Scientist: This site on a DinB-like domain-containing protein from Streptomycetaceae poses a chemical problem: how does a binder cover helices rich in leucine, alanine and glycine while accommodating the charged residues beside them?

The target is: MSGWQGLALLMFRQVRAELTRMVDAGALGREPGPDANSAAWLVWHVARGQDRNLSELAGLPQVYVEQGWAARFGRPADPSDTGYGHTPAEAAAFRGAGAPGAAVLLGYLDAVHDRVEGYLAAAPAGDLARTAPSPTLGTAESVEARLAAQLADSLAHVGQLGLLPD

The starting 64-residue minibinder is: MIMFEQLKKLKDEEEARFFLKMLSYAYKKYGMKKGDELVDELFEALENGESVIEVFEEFKKENS

In silico complex, binder last:
Amino acid sequence: MSGWQGLALLMFRQVRAELTRMVDAGALGREPGPDANSAAWLVWHVARGQDRNLSELAGLPQVYVEQGWAARFGRPADPSDTGYGHTPAEAAAFRGAGAPGAAVLLGYLDAVHDRVEGYLAAAPAGDLARTAPSPTLGTAESVEARLAAQLADSLAHVGQLGLLPD
Amino acid sequence: MIMFEQLKKLKDEEEARFFLKMLSYAYKKYGMKKGDELVDELFEALENGESVIEVFEEFKKENS
């Protein structure tokens, strides 16, 4: 495993660890303020983004569709549904009694993390330079650009857990 | 955008966890809008090879 693969894995592991820690510490039960995302949405969104990007980089169907997680969330099996661009009304599905629970959220997060580890372990050392079109985003960025954007998005959304009341 | 070469500033698991704590502090202390501003500056510091800690402390002084 090359230096960039080990470094990416370190950061993705920290994202997963913090999301798991916050859910285990009761974050799903904390009422978000009017400008904040719920913990359920944050976990789901981070996992969805990683699934889209890392599955596509690996040349595999997204875990969300392939392993039937969309149904477990009560949602259509839409590989483009990641919460990016959600209106407040769309985000509301992740609040209150109808929101996904810890078991489905952490189960999906773990399944996606296996995809992340699988790609990083198998990727050639030179893979960062490869052009990696996204059939769901319609872009044709490098592997490096896609990984960097997904990692930054994941880290920032983990940070947003700080908006939740204690 | 963060380049993996610049993630070397986060040399180990302890420094990566500390960076995550900075991001959480940004939102907890300043809310969504100001939090986003600080978070953007921290990622820019990583991208430009600048000191993340110095940027963090300067922002705190300017917004204290």
């Amino acid at each position: 495993m090359s230096g960039w693969q080990g470094l990416a894995l370190l950061m993705f592991r920290q994202v997963r660890a913090e999301l798991t820690r916050m859910v285990d510490a009761g974050a799903l039960g904390r009422e978000p303020g009017p400008d904040a995302n719920s913990a359920a949405w944050l976990v789901w969104h981070v996992a969805r983004g990683q699934d889209r990007n890392l599955s596509e980089l690996a040349g595999l169907p997204q875990v969300y569709v392939e392993q039937g997680w969309a149904a477990r969330f009560g949602r259509p099996a839409d590989p483009s549904d990641t919460g990016y661009g959600h209106t407040p009304a769309e985000a509301a599905a992740f609040r209150g009694a109808g929101a996904p629970g810890a078991a489905v959220l952490l189960g999906y997060l773990d399944a996606v993390h296996d995809r992340v580890e699988g790609y990083l372990a198998a990727a050639p050392a030179g893979d960062l330079a490869r052009t990696a079109p996204s059939p769901t985003l319609g872009t044709a960025e490098s592997v490096e650009a896609r990984l960097a954007a997904q990692l930054a998005d994941s880290l920032a959304h983990v940070g947003q857990l700080g908006l939740l009341p204690d | 955008m963060i380049m993996f070469e610049q993630l070397k500033k986060l040399k180990d698991e302890e420094e990566a966890r500390f960076f995550l704590k900075m991001l959480s502090y940004a939102y907890k202390k300043y809310g969504m809008k100001k939090g986003d501003e600080l978070v953007d500056e921290l990622f820019e510091a990583l991208e430009n090879g600048e000191s993340v800690i110095e940027v963090f402390e300067e922002f705190k002084k300017e917004n204290s």

Colleague: All structures and binding effects here are predictions, not measurements. I label the target's residues as such; the rest are the binder's.

Scientist: What does F4A/K28N do?

Colleague: Computed binding goes down sharply, and no reliable pose emerges. F4 normally nestles against target W4, A8, L128 and L147, while K28 forms a salt bridge with target D166. Losing either the ring or the charge could be responsible.

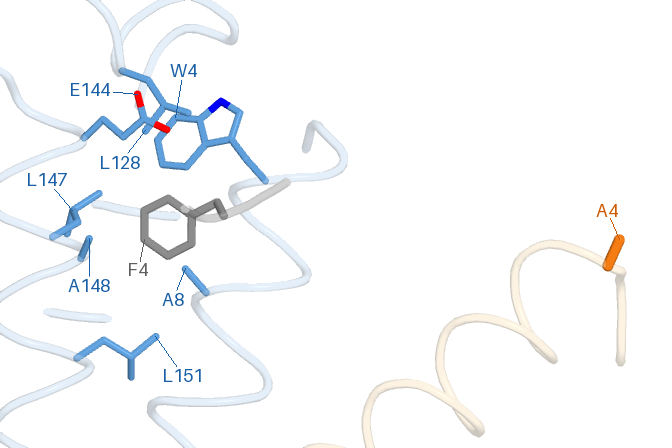
F4A on the earlier pose near target W4, A8 and L147, with the old side chain gray, the new orange and target residues blue. Only one of the repeated predictions is pictured each time, with dashes for its possible hydrogen bonds; only those that persist from model to model count as bonds in the text.

Scientist: And L20Y, again from the starting design?

Colleague: That mutant is far less likely to bind, by the model. L20, in helix 2, lies against target Q14, L155 and V158. Tyrosine may be too bulky there, though no dependable pose shows it.

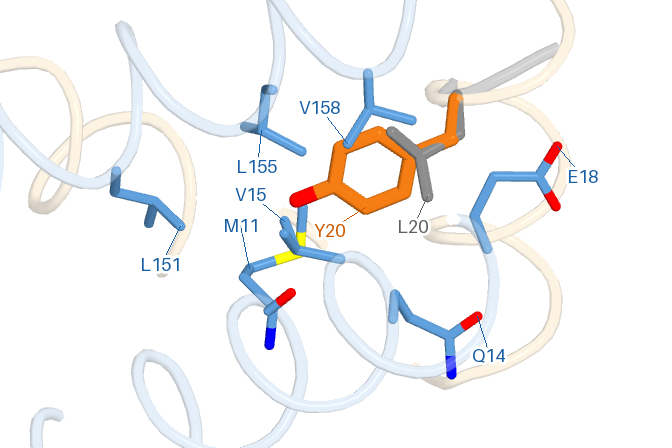
L20Y on the earlier pose, near target Q14, L155 and V158.

Scientist: What about S24K?

Colleague: It outperforms the start in silico and becomes the best design so far, the base for any new mutant. Serine only grazes target G159 and G162. Lysine reaches from helix 2 to rest on target G159 and form a salt bridge with target E18. That pairing probably outweighs the loss of E13's hydrogen bond to target Q14.

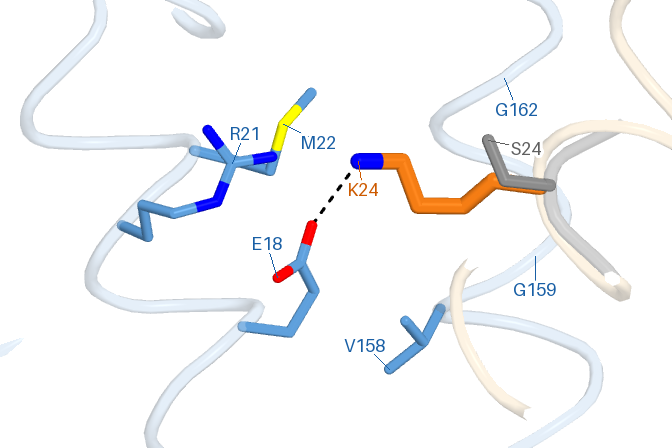
S24K with target E18, R21 and G159.

Scientist: How does V39I fare?

Colleague: It is expected to reduce affinity. Both side chains merely brush target A156 from helix 3, so the contacts don't explain the drop.

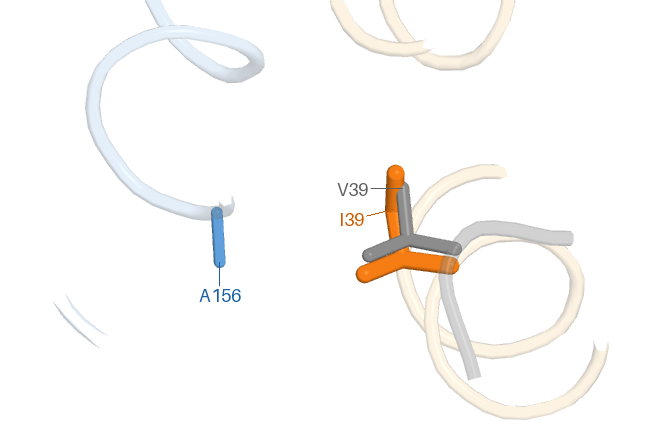
V39I beside target A156.

Scientist: And I2R/F19N?

Colleague: The pair is predicted to destabilize the complex greatly. Position 2 makes no lasting contact either way, and N19 gives up phenylalanine's faint touch on target L155. L10 and A16 both leave target M11, suggesting an indirect effect on packing.

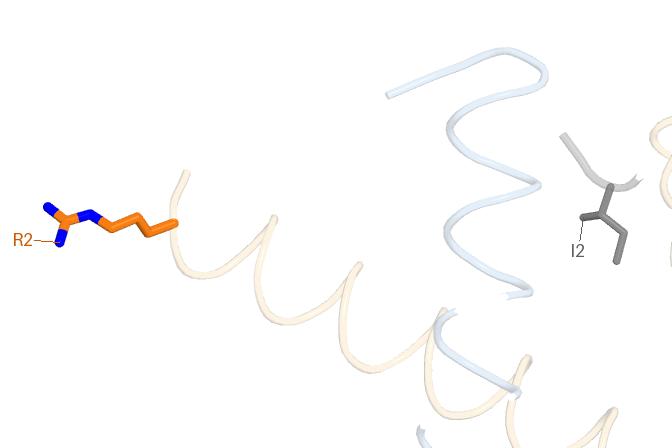
I2R, with the old binder overlaid on the new pose and no target residue nearby.

Scientist: What happens with F4M/A16L/R17K?

Colleague: Computed binding goes up greatly, making this the best design so far. In helix 1, M4 keeps most of phenylalanine's partners, trades target A8 for target L7 and L151, and adds a backbone hydrogen bond to target E144. In helix 2, L16 spans target L10, M11 and Q14, where alanine reaches only the methionine, and K17 settles against target Q14. Fuller nonpolar packing plausibly helps, but no single mutation can take the credit.

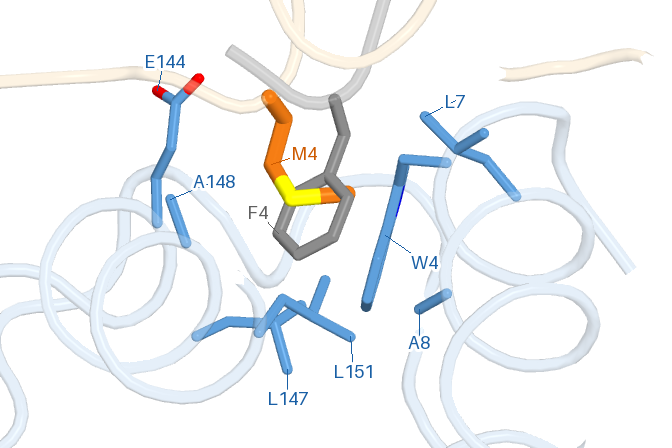
F4M among target L7, E144, L147 and L151.

Scientist: From there, what does I2A/L7Y/L16S give?

Colleague: This mutant underperforms in silico. Position 2 stays peripheral. Y7 gains target L7 but loses target M11 and A148, and the small, polar S16 no longer reaches target L10. The nonpolar surface seems less well covered.

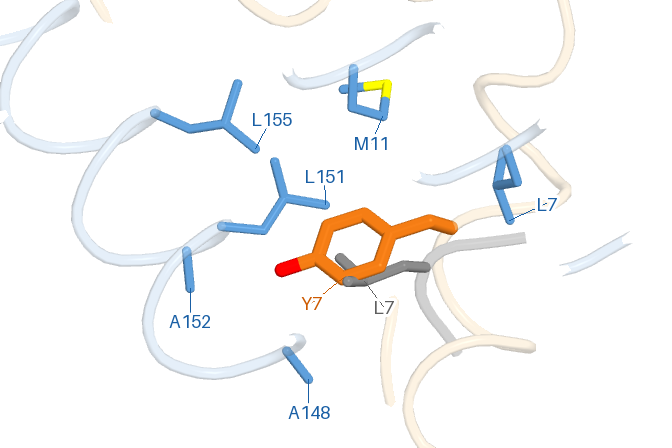
L7Y near target L7, M11, A148 and L151.

Scientist: And L7Q/K17G?

Colleague: Computed binding drops steeply. Q7 keeps none of leucine's contacts with target M11, A148 and L151, G17 hardly meets target Q14, and the binder shifts. An amide probably suits that greasy patch poorly, and glycine may loosen helix 2.

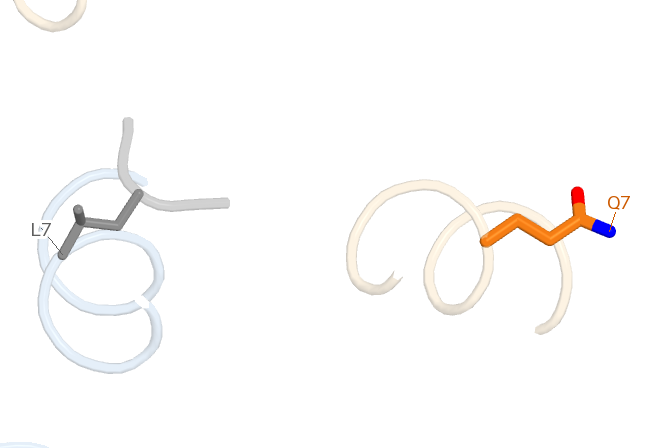
L7Q, with the old binder overlaid on the new pose and no target residue nearby.

Scientist: What comes of K11P/Y27L?

Colleague: By the model, binding becomes much less likely, with no trustworthy pose. K11 only skims the target, but proline could distort helix 1. Leucine also replaces the ring that covers target G159, Q160 and L163. Either could matter.

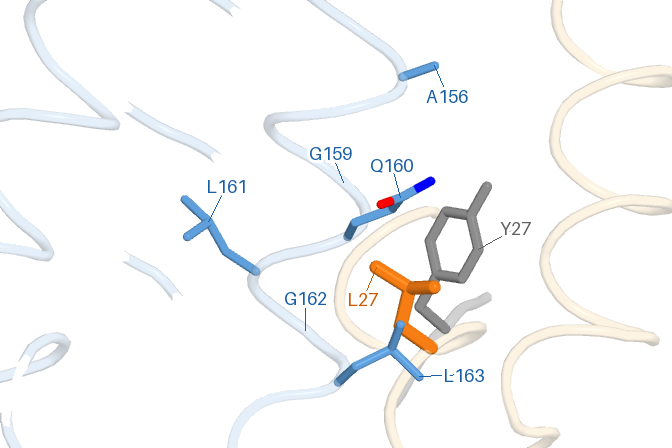
Y27L on the earlier pose, near target G159, Q160 and L163.

Scientist: What about Y27Q alone?

Colleague: It is predicted to destabilize the complex severely, again leaving the pose uncertain. This isolates position 27. Target G159 has no side chain, so it likely offers a flat surface that a ring covers better than glutamine can.

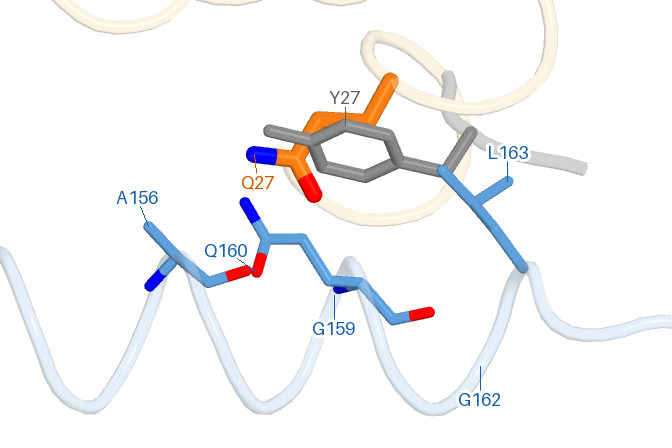
Y27Q with target G159, Q160 and L163.

Scientist: And L20A/Y27F/M32Q?

Colleague: It underperforms badly in silico. F27 retains tyrosine's contacts, but A20 lets go of target L155 and V158, and Q32 in helix 3 loses target D35 and Q160. Those losses are the likelier causes, though the missing hydroxyl may contribute.

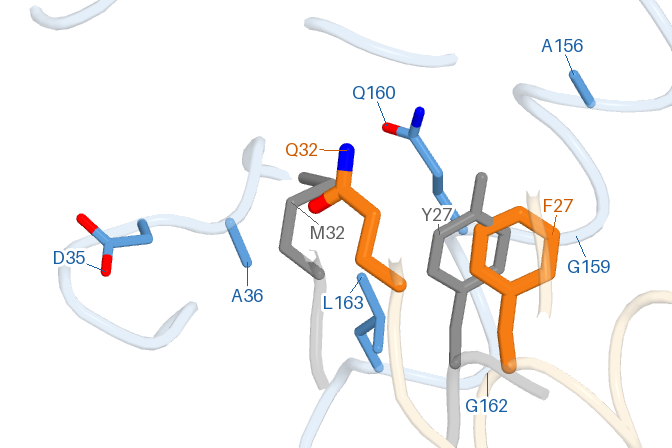
Y27F and M32Q near target D35, G159, Q160 and L163.

Scientist: How does D12E/Y27I do?

Colleague: Expected affinity falls a long way, and the binder has no convincing placement. D12 sits in a loop at the interface's fringe, so I suspect Y27I, another nonaromatic replacement over target G159.

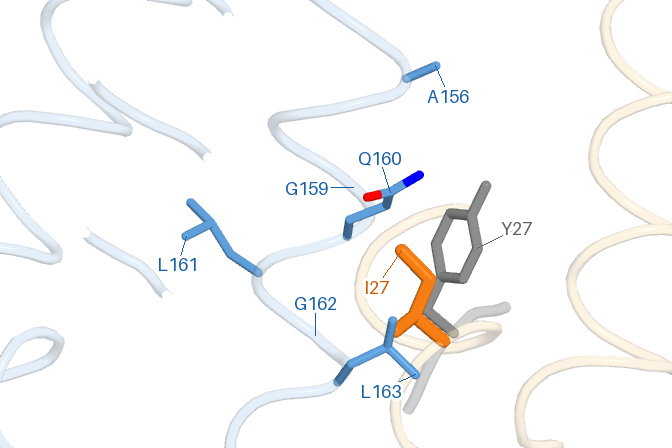
Y27I on the earlier pose, near target G159, Q160 and L163.

Scientist: What about K24L/F43P?

Colleague: This mutant is far less likely to bind, by the model, and its pose is unresolved. Leucine cannot keep the salt bridge to target E18. Proline removes a ring from target A152 and L155 and may also kink helix 3.

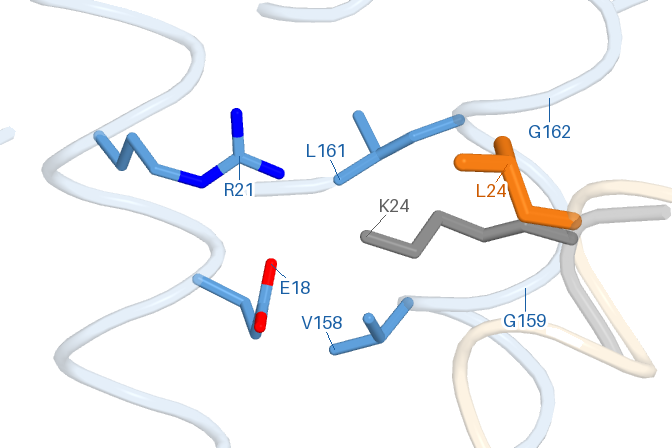
K24L on the earlier pose, near target E18, R21 and G159.

Scientist: And M4R/K11Y/V39I?

Colleague: Computed binding goes down. R4 abandons methionine's largely nonpolar niche, perhaps because burying a charge is costly. In the shifted pose, Y11 meets target L7 and I39 meets target A152, L155 and A156, but binder L7 loses its usual partners.

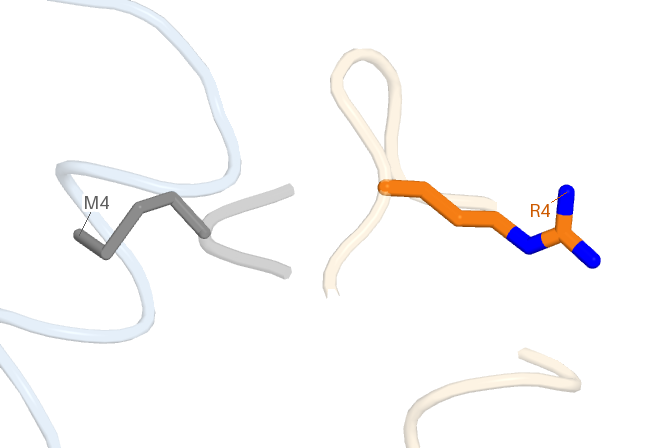
M4R, with the old binder overlaid on the new pose and no target residue nearby.

Scientist: What does E5L/L7A/L20Q do?

Colleague: It is expected to reduce affinity. L5 picks up target L7 and M11, but A7 makes no stable contact and Q20 loses target L155. The new leucine apparently cannot make up for those removed.

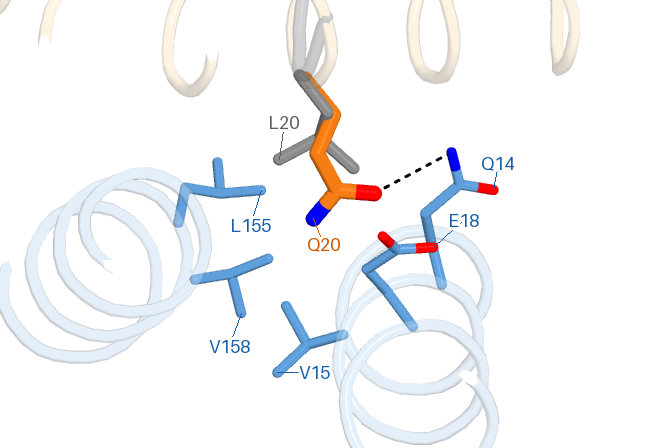
L20Q near target Q14, L155 and V158.

Scientist: And I2A by itself?

Colleague: It underperforms in silico. I2, in the opening loop, only grazes target A148 and A152. Yet with alanine there, M3 loses target E144, M4 loses target L7, and binder L7 loses target A148. Isoleucine may help position its neighbors.

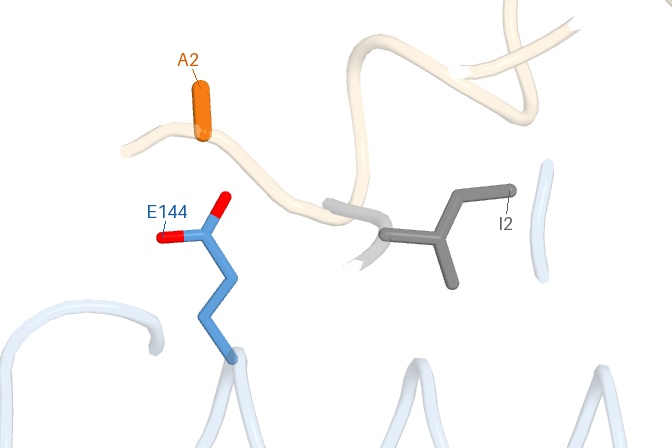
I2A near target E144, with the old binder overlaid on the new pose.

Scientist: How about K17M/G31A/F43L?

Colleague: The prediction is a strongly destabilized complex with no settled pose. The mutations alter K17's contact with target Q14, shrink the side chain facing target A152 and L155, and replace a loop glycine that may help the chain turn. Their effects can't be separated.

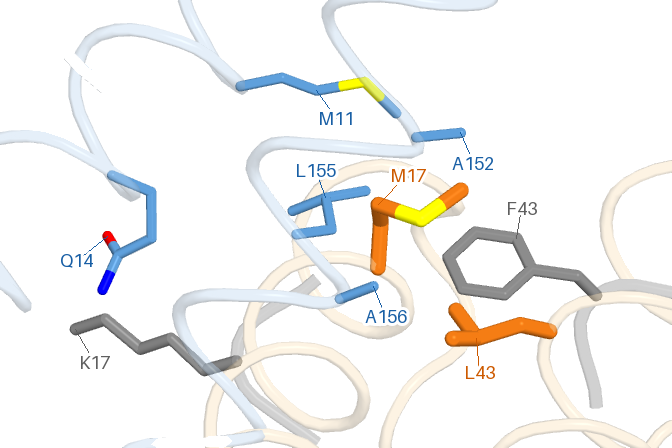
F43L and K17M on the earlier pose, near target Q14, A152 and L155.

Scientist: And Q6D/K11S?

Colleague: This pair is expected to enhance affinity, and both mutations are kept. In helix 1, position 6 still has no steady partner, and position 11 still just skims target L7 and L10. I2 now rests on target A148, but the contacts offer little further explanation.

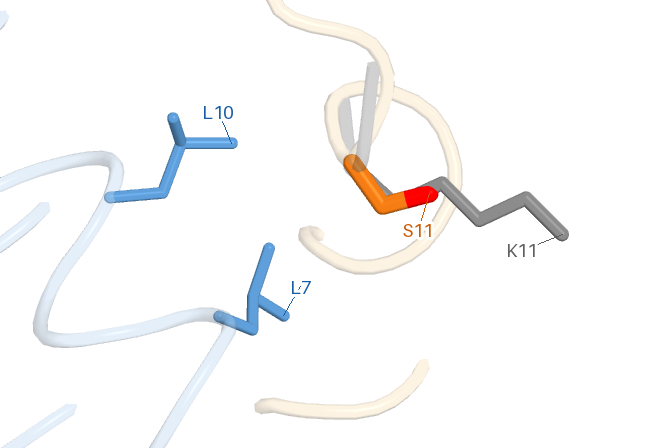
K11S beside target L7 and L10.

Scientist: Which design is best overall?

Colleague: The one carrying F4M/Q6D/K11S/A16L/R17K/S24K, which far outperforms the start in silico and has a confidently predicted interface. Its sequence is: MIMMEDLKKLSDEEELKFFLKMLKYAYKKYGMKKGDELVDELFEALENGESVIEVFEEFKKENS

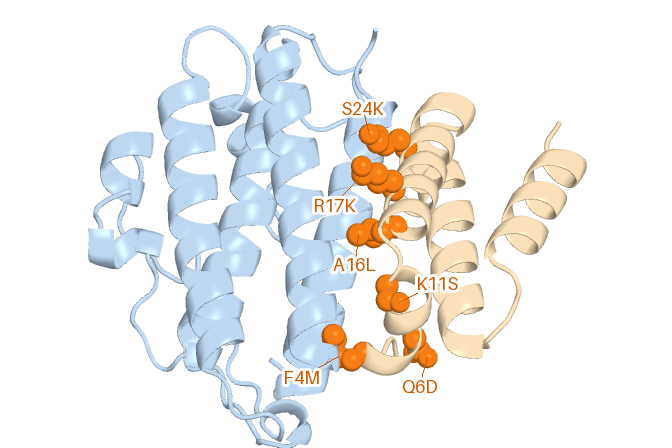
The final complex, with the target pale blue, the binder pale orange and side chains that differ from the start as orange spheres.

Scientist: So what does this target want from a binder?

Colleague: The predictions favor broad nonpolar coverage with matching charges alongside. In helix 1, that means methionine at 4 and leucine at 7 around target A148 and L151. In helix 2, it means leucines at 16 and 20 against target M11 and L155 respectively, an aromatic ring at 27 over target G159, and lysines at 24 and 28 facing target E18 and D166. M32 and F43 add nonpolar packing from helix 3. Single mutations support the choices at 20, 24 and 27; the others rest on contacts and combined changes.

The predictions disfavor removing the ring at 27, putting tyrosine at 20 or isoleucine at 39, and trimming I2. Less directly, they argue against small or polar residues at 4, 7, 16 and 20, and against proline or glycine within the helices.